Q: The target is the exodeoxyribonuclease 7 small subunit from Actinomycetes.

Target sequence: MPKKADTPTPDVPDAAPPAASINAGIADLGYEQARDELVEIVARLESGRVGLEESMTLWQRGEALADRCEAWLDEAQSRLQAVTDAPTD

Starting binder: MSFLEKIAELRDIVEEKLKKLFSLLDELEKEKSKKNREELIAEIKRIIDEFRRNLKKIKELFHELVKKMKRNKAKKYGEYFSESDWAFYDLVQ

A: Every structure and outcome here is a computed prediction, with no experimental confirmation.

Q: Does the Arg11Leu/Phe81Asp binder retain, exceed or fall short of the starting design's binding?

A: It is predicted to far exceed it, and becomes the baseline. Leu11 keeps arginine's contact with target Arg35, adds Leu38 and forms a backbone hydrogen bond with Tyr31. Asp81 loses phenylalanine's contact with target Leu52. Leucine plausibly avoids repelling Arg35 while adding nonpolar packing, but neither substitution is isolated.

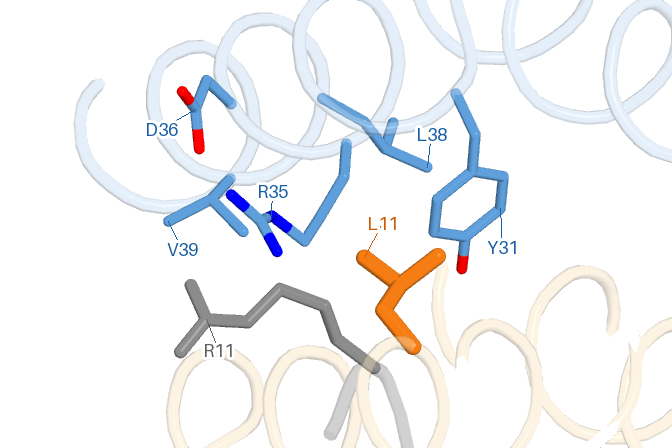
Arg11Leu, with the old side chain gray, the new one orange and target residues, including Tyr31, Arg35 and Leu38, blue. Here and below, any dashes link polar atoms that lie close in one sampled model; the text goes by what most predictions agree on, which may be fewer bonds.

Q: If the binder carried Lys73Arg, would binding get stronger?

A: No, predicted binding stays about the same, so Lys73 remains. Both long, positive residues hydrogen-bond to the target's Val50 backbone and rest against its Leu52.

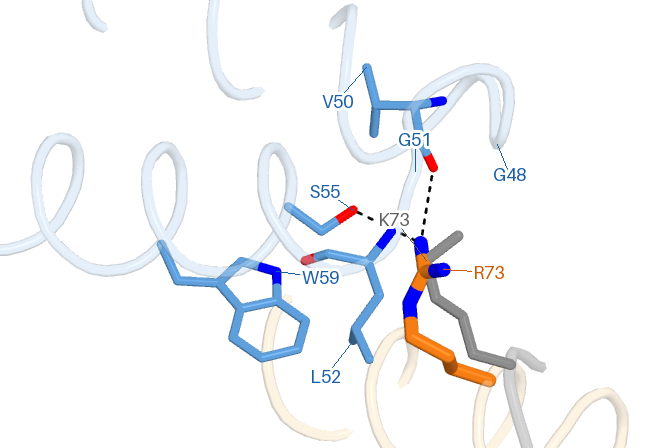
Lys73Arg near target Val50 and Leu52.

Q: Does Leu55Met bring stronger binding than the baseline?

A: Yes, much stronger binding is predicted, and Met55 is carried forward. Leucine touches target Cys69 and Glu70; methionine also reaches Ala66. Its flexible nonpolar chain may fit this patch better, though the extra contact need not be the cause.

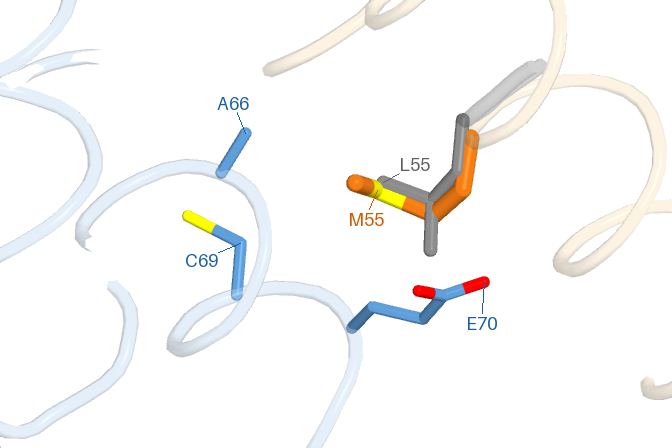
Leu55Met beside target Ala66, Cys69 and Glu70.

Q: How does the Leu4Lys candidate compare with the baseline?

A: It retains the predicted binding, and Leu4 stays. Lysine loses target Val42 but keeps Val39, Ala43 and the backbone hydrogen bond to Glu46. Its hydrocarbon stem may partly stand in for leucine.

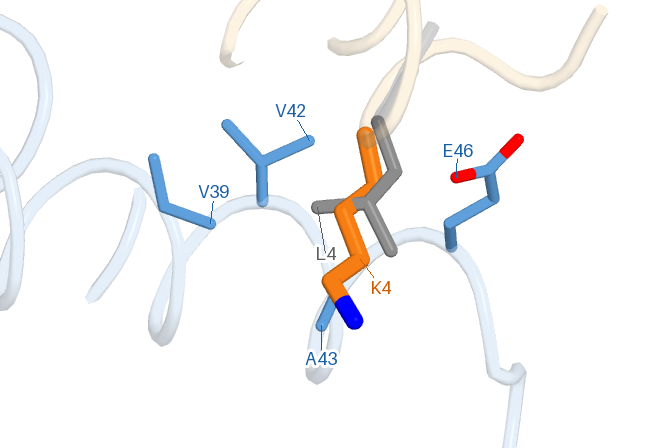
Leu4Lys with target Val39, Val42, Ala43 and Glu46.

Q: Would Ile48Ser/Phe51Trp strengthen binding?

A: No, modelled binding weakens, and the pair is dropped. Ile48 lies against target Leu73 and Gln77, which serine only grazes. Trp51 keeps phenylalanine's contact with target Leu73 and adds Trp72. Lost packing at 48, excess bulk at 51, or both could be responsible.

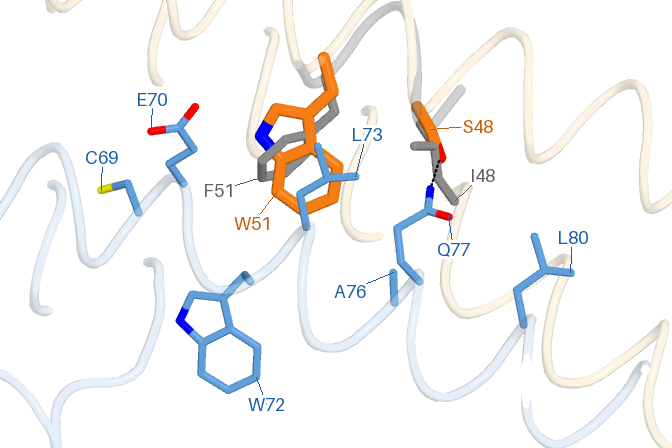
Ile48Ser/Phe51Trp near target Trp72, Leu73 and Gln77.

Q: Does Val66Thr improve binding?

A: No, computed binding matches the baseline, which keeps Val66. Both residues meet target Trp59, and their similar shape may matter more than threonine's added polarity.

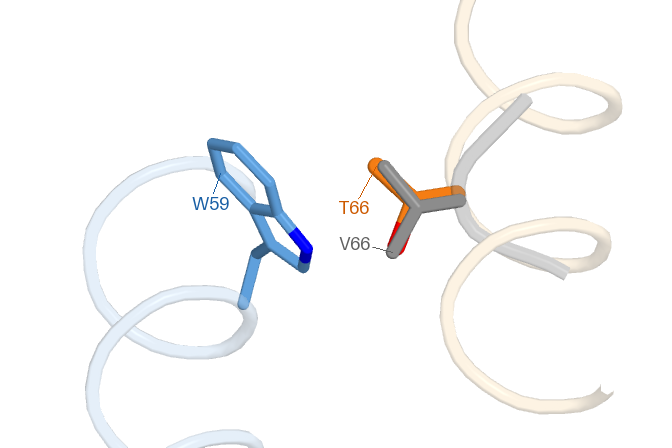
Val66Thr beside target Trp59.

Q: Does Leu11Trp match, exceed or fall short of the baseline?

A: Its predicted binding falls far short, so Leu11 stays. Tryptophan still touches target Arg35 and Leu38 and hydrogen-bonds to Tyr31, while adding packing against Tyr31 and Cys69. Elsewhere, binder Lys70 and Lys73 lose their packing against target Trp59 and Leu52. The large ring may shift how the binder sits.

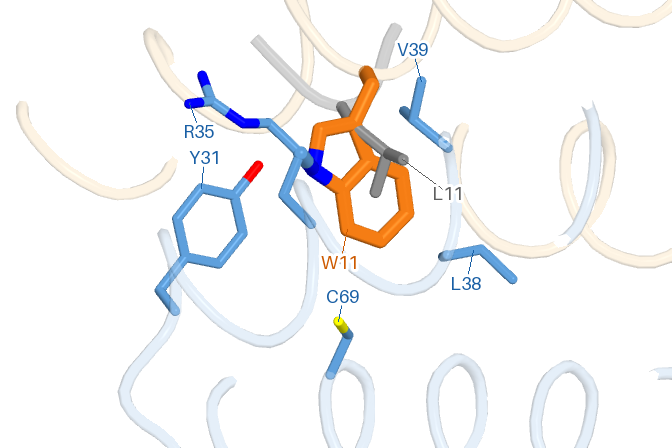
Leu11Trp among target Tyr31, Arg35, Leu38 and Cys69.

Q: With Phe51His, would binding get stronger?

A: No, it is expected to weaken, and the substitution is set aside. Both rings touch target Leu73, but binder Lys73 loses its hydrogen bond to target Val50. A polar ring may be a poorer neighbor for the nonpolar leucine.

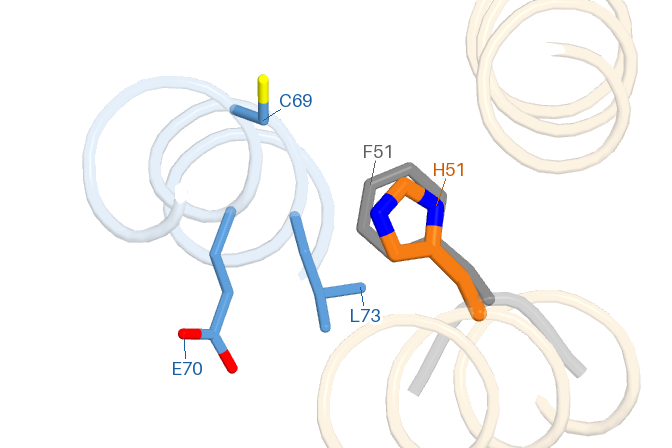
Phe51His near target Cys69, Glu70 and Leu73.

Q: Does Leu4Lys/Lys73Arg produce stronger binding?

A: No, predicted binding is about level, and neither is adopted. Lys4 again gives up target Val42, while Arg73 now lacks the hydrogen bond to target Val50 and only brushes Leu52. These contacts seem to tolerate some loosening.

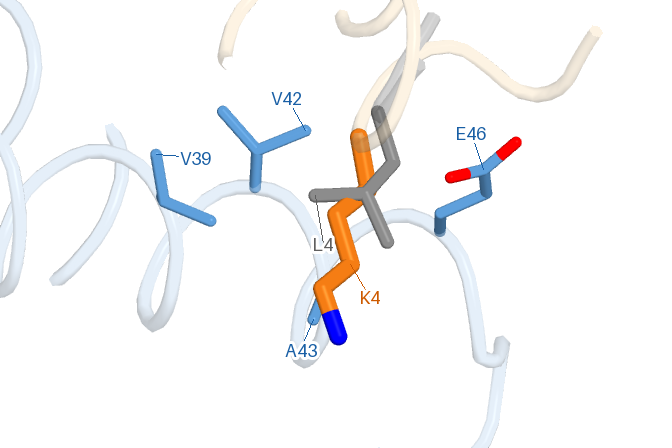
Leu4Lys beside target Val39, Val42, Ala43 and Glu46.

Q: Where does the Gln93Ile candidate stand against the baseline?

A: It retains the computed binding, and Gln93 stays. Neither residue at the binder's tail makes lasting contact with the target, which probably explains the indifference.

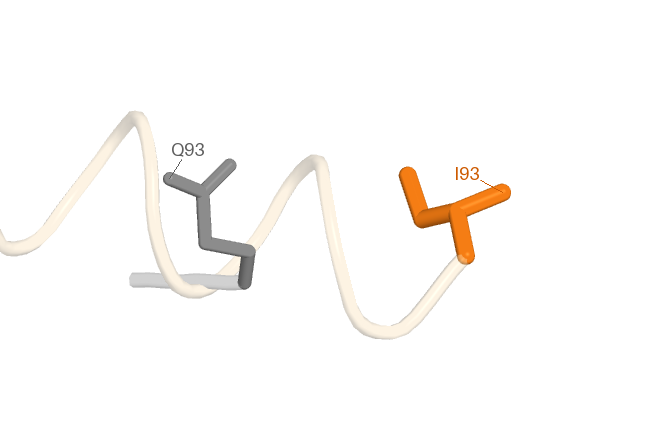
Gln93Ile, with the old binder laid onto the new pose and no target residue close enough to draw.

Q: If the binder carried Lys59Val, would it bind more tightly?

A: No, predicted binding weakens, so Lys59 is kept. Lysine lies against target Ala66 and forms salt bridges with Asp67 and Glu70. Short, uncharged valine hardly reaches Ala66 and cannot pair with those acids, the likely reason for the decline.

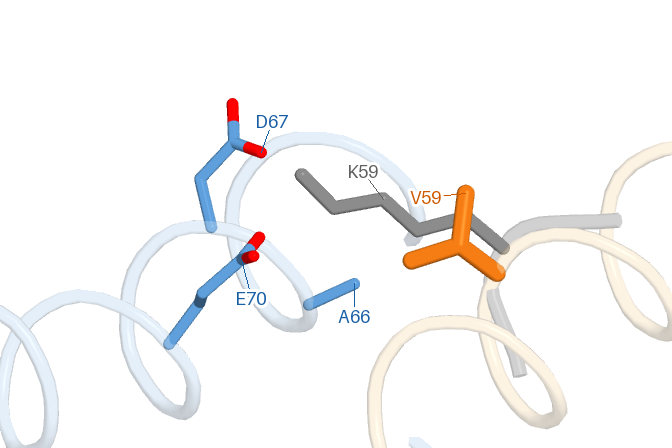
Lys59Val facing target Ala66, Asp67 and Glu70.

Q: Does Met55Gly strengthen binding?

A: No, modelled binding weakens sharply, and Met55 remains. Glycine loses the contacts with target Ala66, Cys69 and Glu70. Although binder Phe51 now reaches that cysteine, removing the side chain probably leaves a gap in the interface.

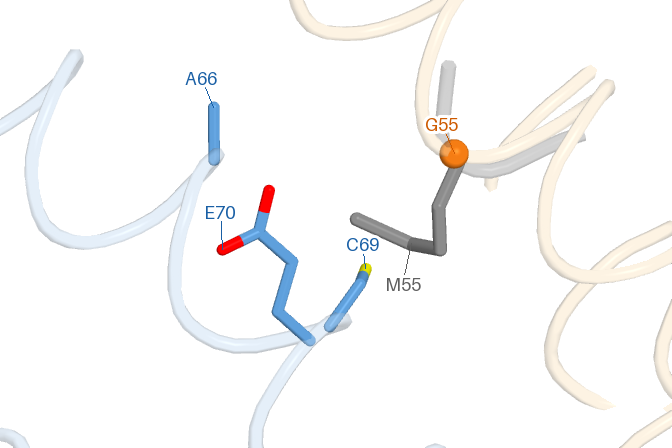
Met55Gly beside target Ala66, Cys69 and Glu70.

Q: Does Phe51Gly retain, exceed or fall short of the baseline's binding?

A: It is predicted to exceed it, and Gly51 joins the baseline. Glycine only skims target Leu73, where phenylalanine rested. Meanwhile binder Leu11 gains target Cys69, binder Leu18 gains target Leu73, and binder Ile48 trades target Leu73 for Ala76. Removing the ring may let these neighbors settle, which fits the poorer candidates with histidine or tryptophan here.

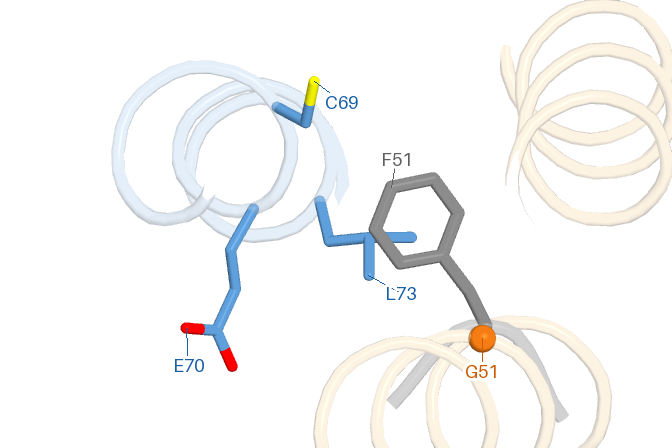
Phe51Gly near target Cys69, Glu70 and Leu73.

Q: Would Asp12Arg/Phe62Pro make binding stronger?

A: No, predicted binding is far weaker, and both are discarded. Arg12 loses aspartate's salt bridge to target Arg35. Phe62 touches target Leu38, Ile41, Val42, Leu45, Trp59, Gly62 and Glu63, of which proline keeps only Trp59. Binder Phe3 and Leu4 also lose their backbone hydrogen bonds to target Glu46. Charge reversal, lost packing and proline's strain on a helix could all contribute.

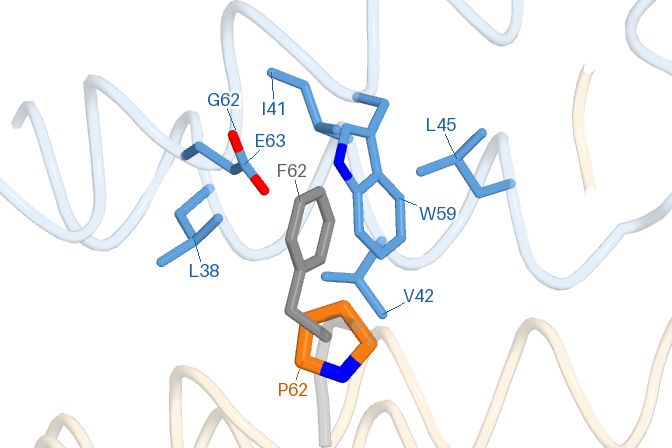
Phe62Pro among target Leu38, Val42, Leu45 and Trp59.

Q: Does Arg37Tyr/Ile48Thr give stronger binding?

A: No, computed binding matches the baseline, which stands. Arg37 touches target Thr88, whereas tyrosine grazes Val83 and Thr84. Thr48 exchanges isoleucine's contacts with target Ala76 and Gln77 for a faint one with Leu73. A new hydrogen bond from binder Arg52 to target Gln77 may compensate.

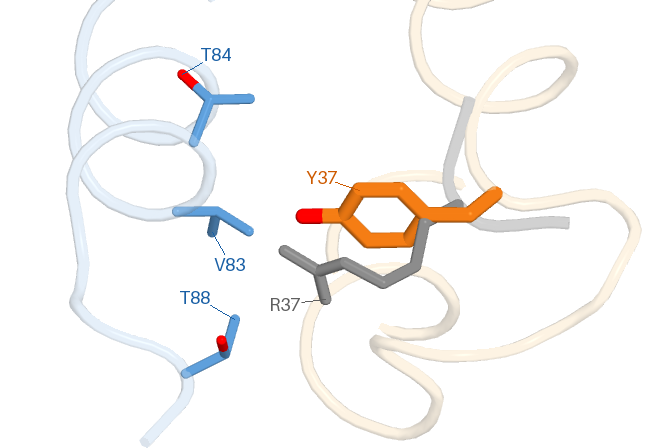
Arg37Tyr near target Val83, Thr84 and Thr88.

Q: How does Val66Leu compare with the baseline?

A: It retains the predicted binding, and Val66 stays. Leucine meets target Trp59 as valine does, while binder Lys70 loses its contact with that ring. The extra size appears to buy nothing.

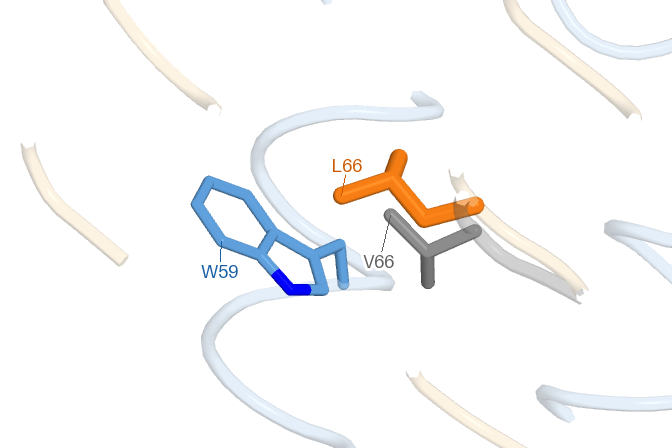
Val66Leu beside target Trp59.

Q: If the binder carried Met55Ile, would binding get stronger?

A: No, modelled binding stays about the same, and Met55 is kept. Isoleucine touches target Cys69 and Glu70 but misses Ala66, just as leucine does in an earlier baseline. The contacts therefore don't explain methionine's large advantage over leucine.

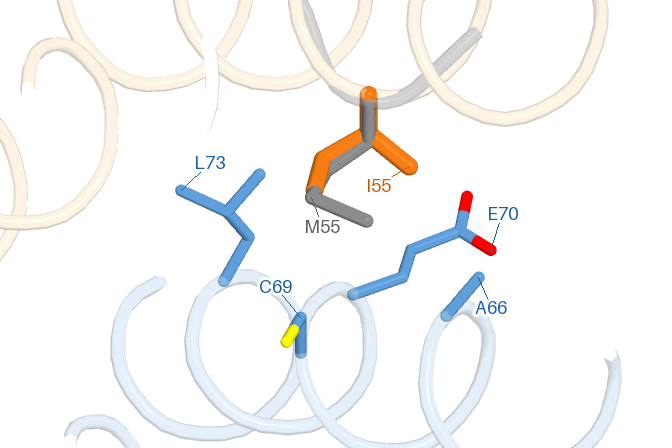
Met55Ile with target Ala66, Cys69, Glu70 and Leu73.

Q: Which candidate is best overall?

A: The one carrying Arg11Leu/Phe51Gly/Leu55Met/Phe81Asp. It is predicted to bind far better than the start, with a confidently modelled interface.

Its sequence: MSFLEKIAELLDIVEEKLKKLFSLLDELEKEKSKKNREELIAEIKRIIDEGRRNMKKIKELFHELVKKMKRNKAKKYGEYDSESDWAFYDLVQ

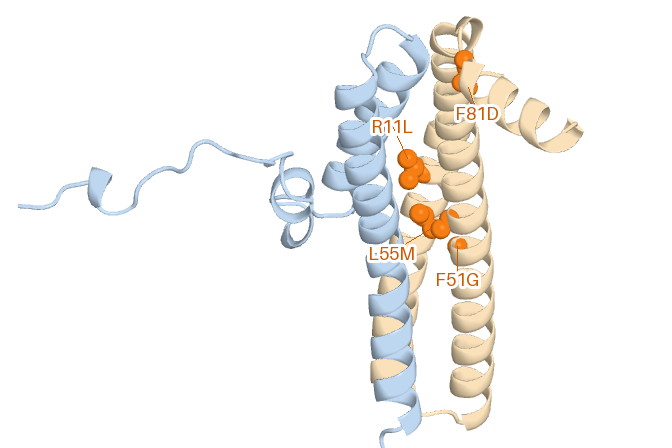
The whole final complex, with the target pale blue, the binder pale orange and side chains that differ from the start as orange spheres.

Q: What does this target want from a binder?

A: The predictions favor two helices presenting a nonpolar face bordered by complementary charges. Binder Phe62 covers the target patch around Val42 and Trp59, Leu11 meets target Leu38 and Cys69, and methionine or isoleucine at 55 covers target Cys69 and Glu70. Lysine suits position 59, opposite target Asp67 and Glu70. Further salt bridges, none tested alone, join binder Asp12 to target Arg35, binder Arg52 to target Glu70 and Asp74, and binder Asp26 and Glu29 to target Arg79.

Fit appears to matter more than bulk: the predictions prefer leucine to tryptophan at 11, and glycine to a ring at 51. Binder positions 4, 66, 73 and 93 tolerate the substitutions tried. The predictions argue against stripping the side chain from 55, putting a short neutral residue at 59, or combining arginine at 12 with proline at 62.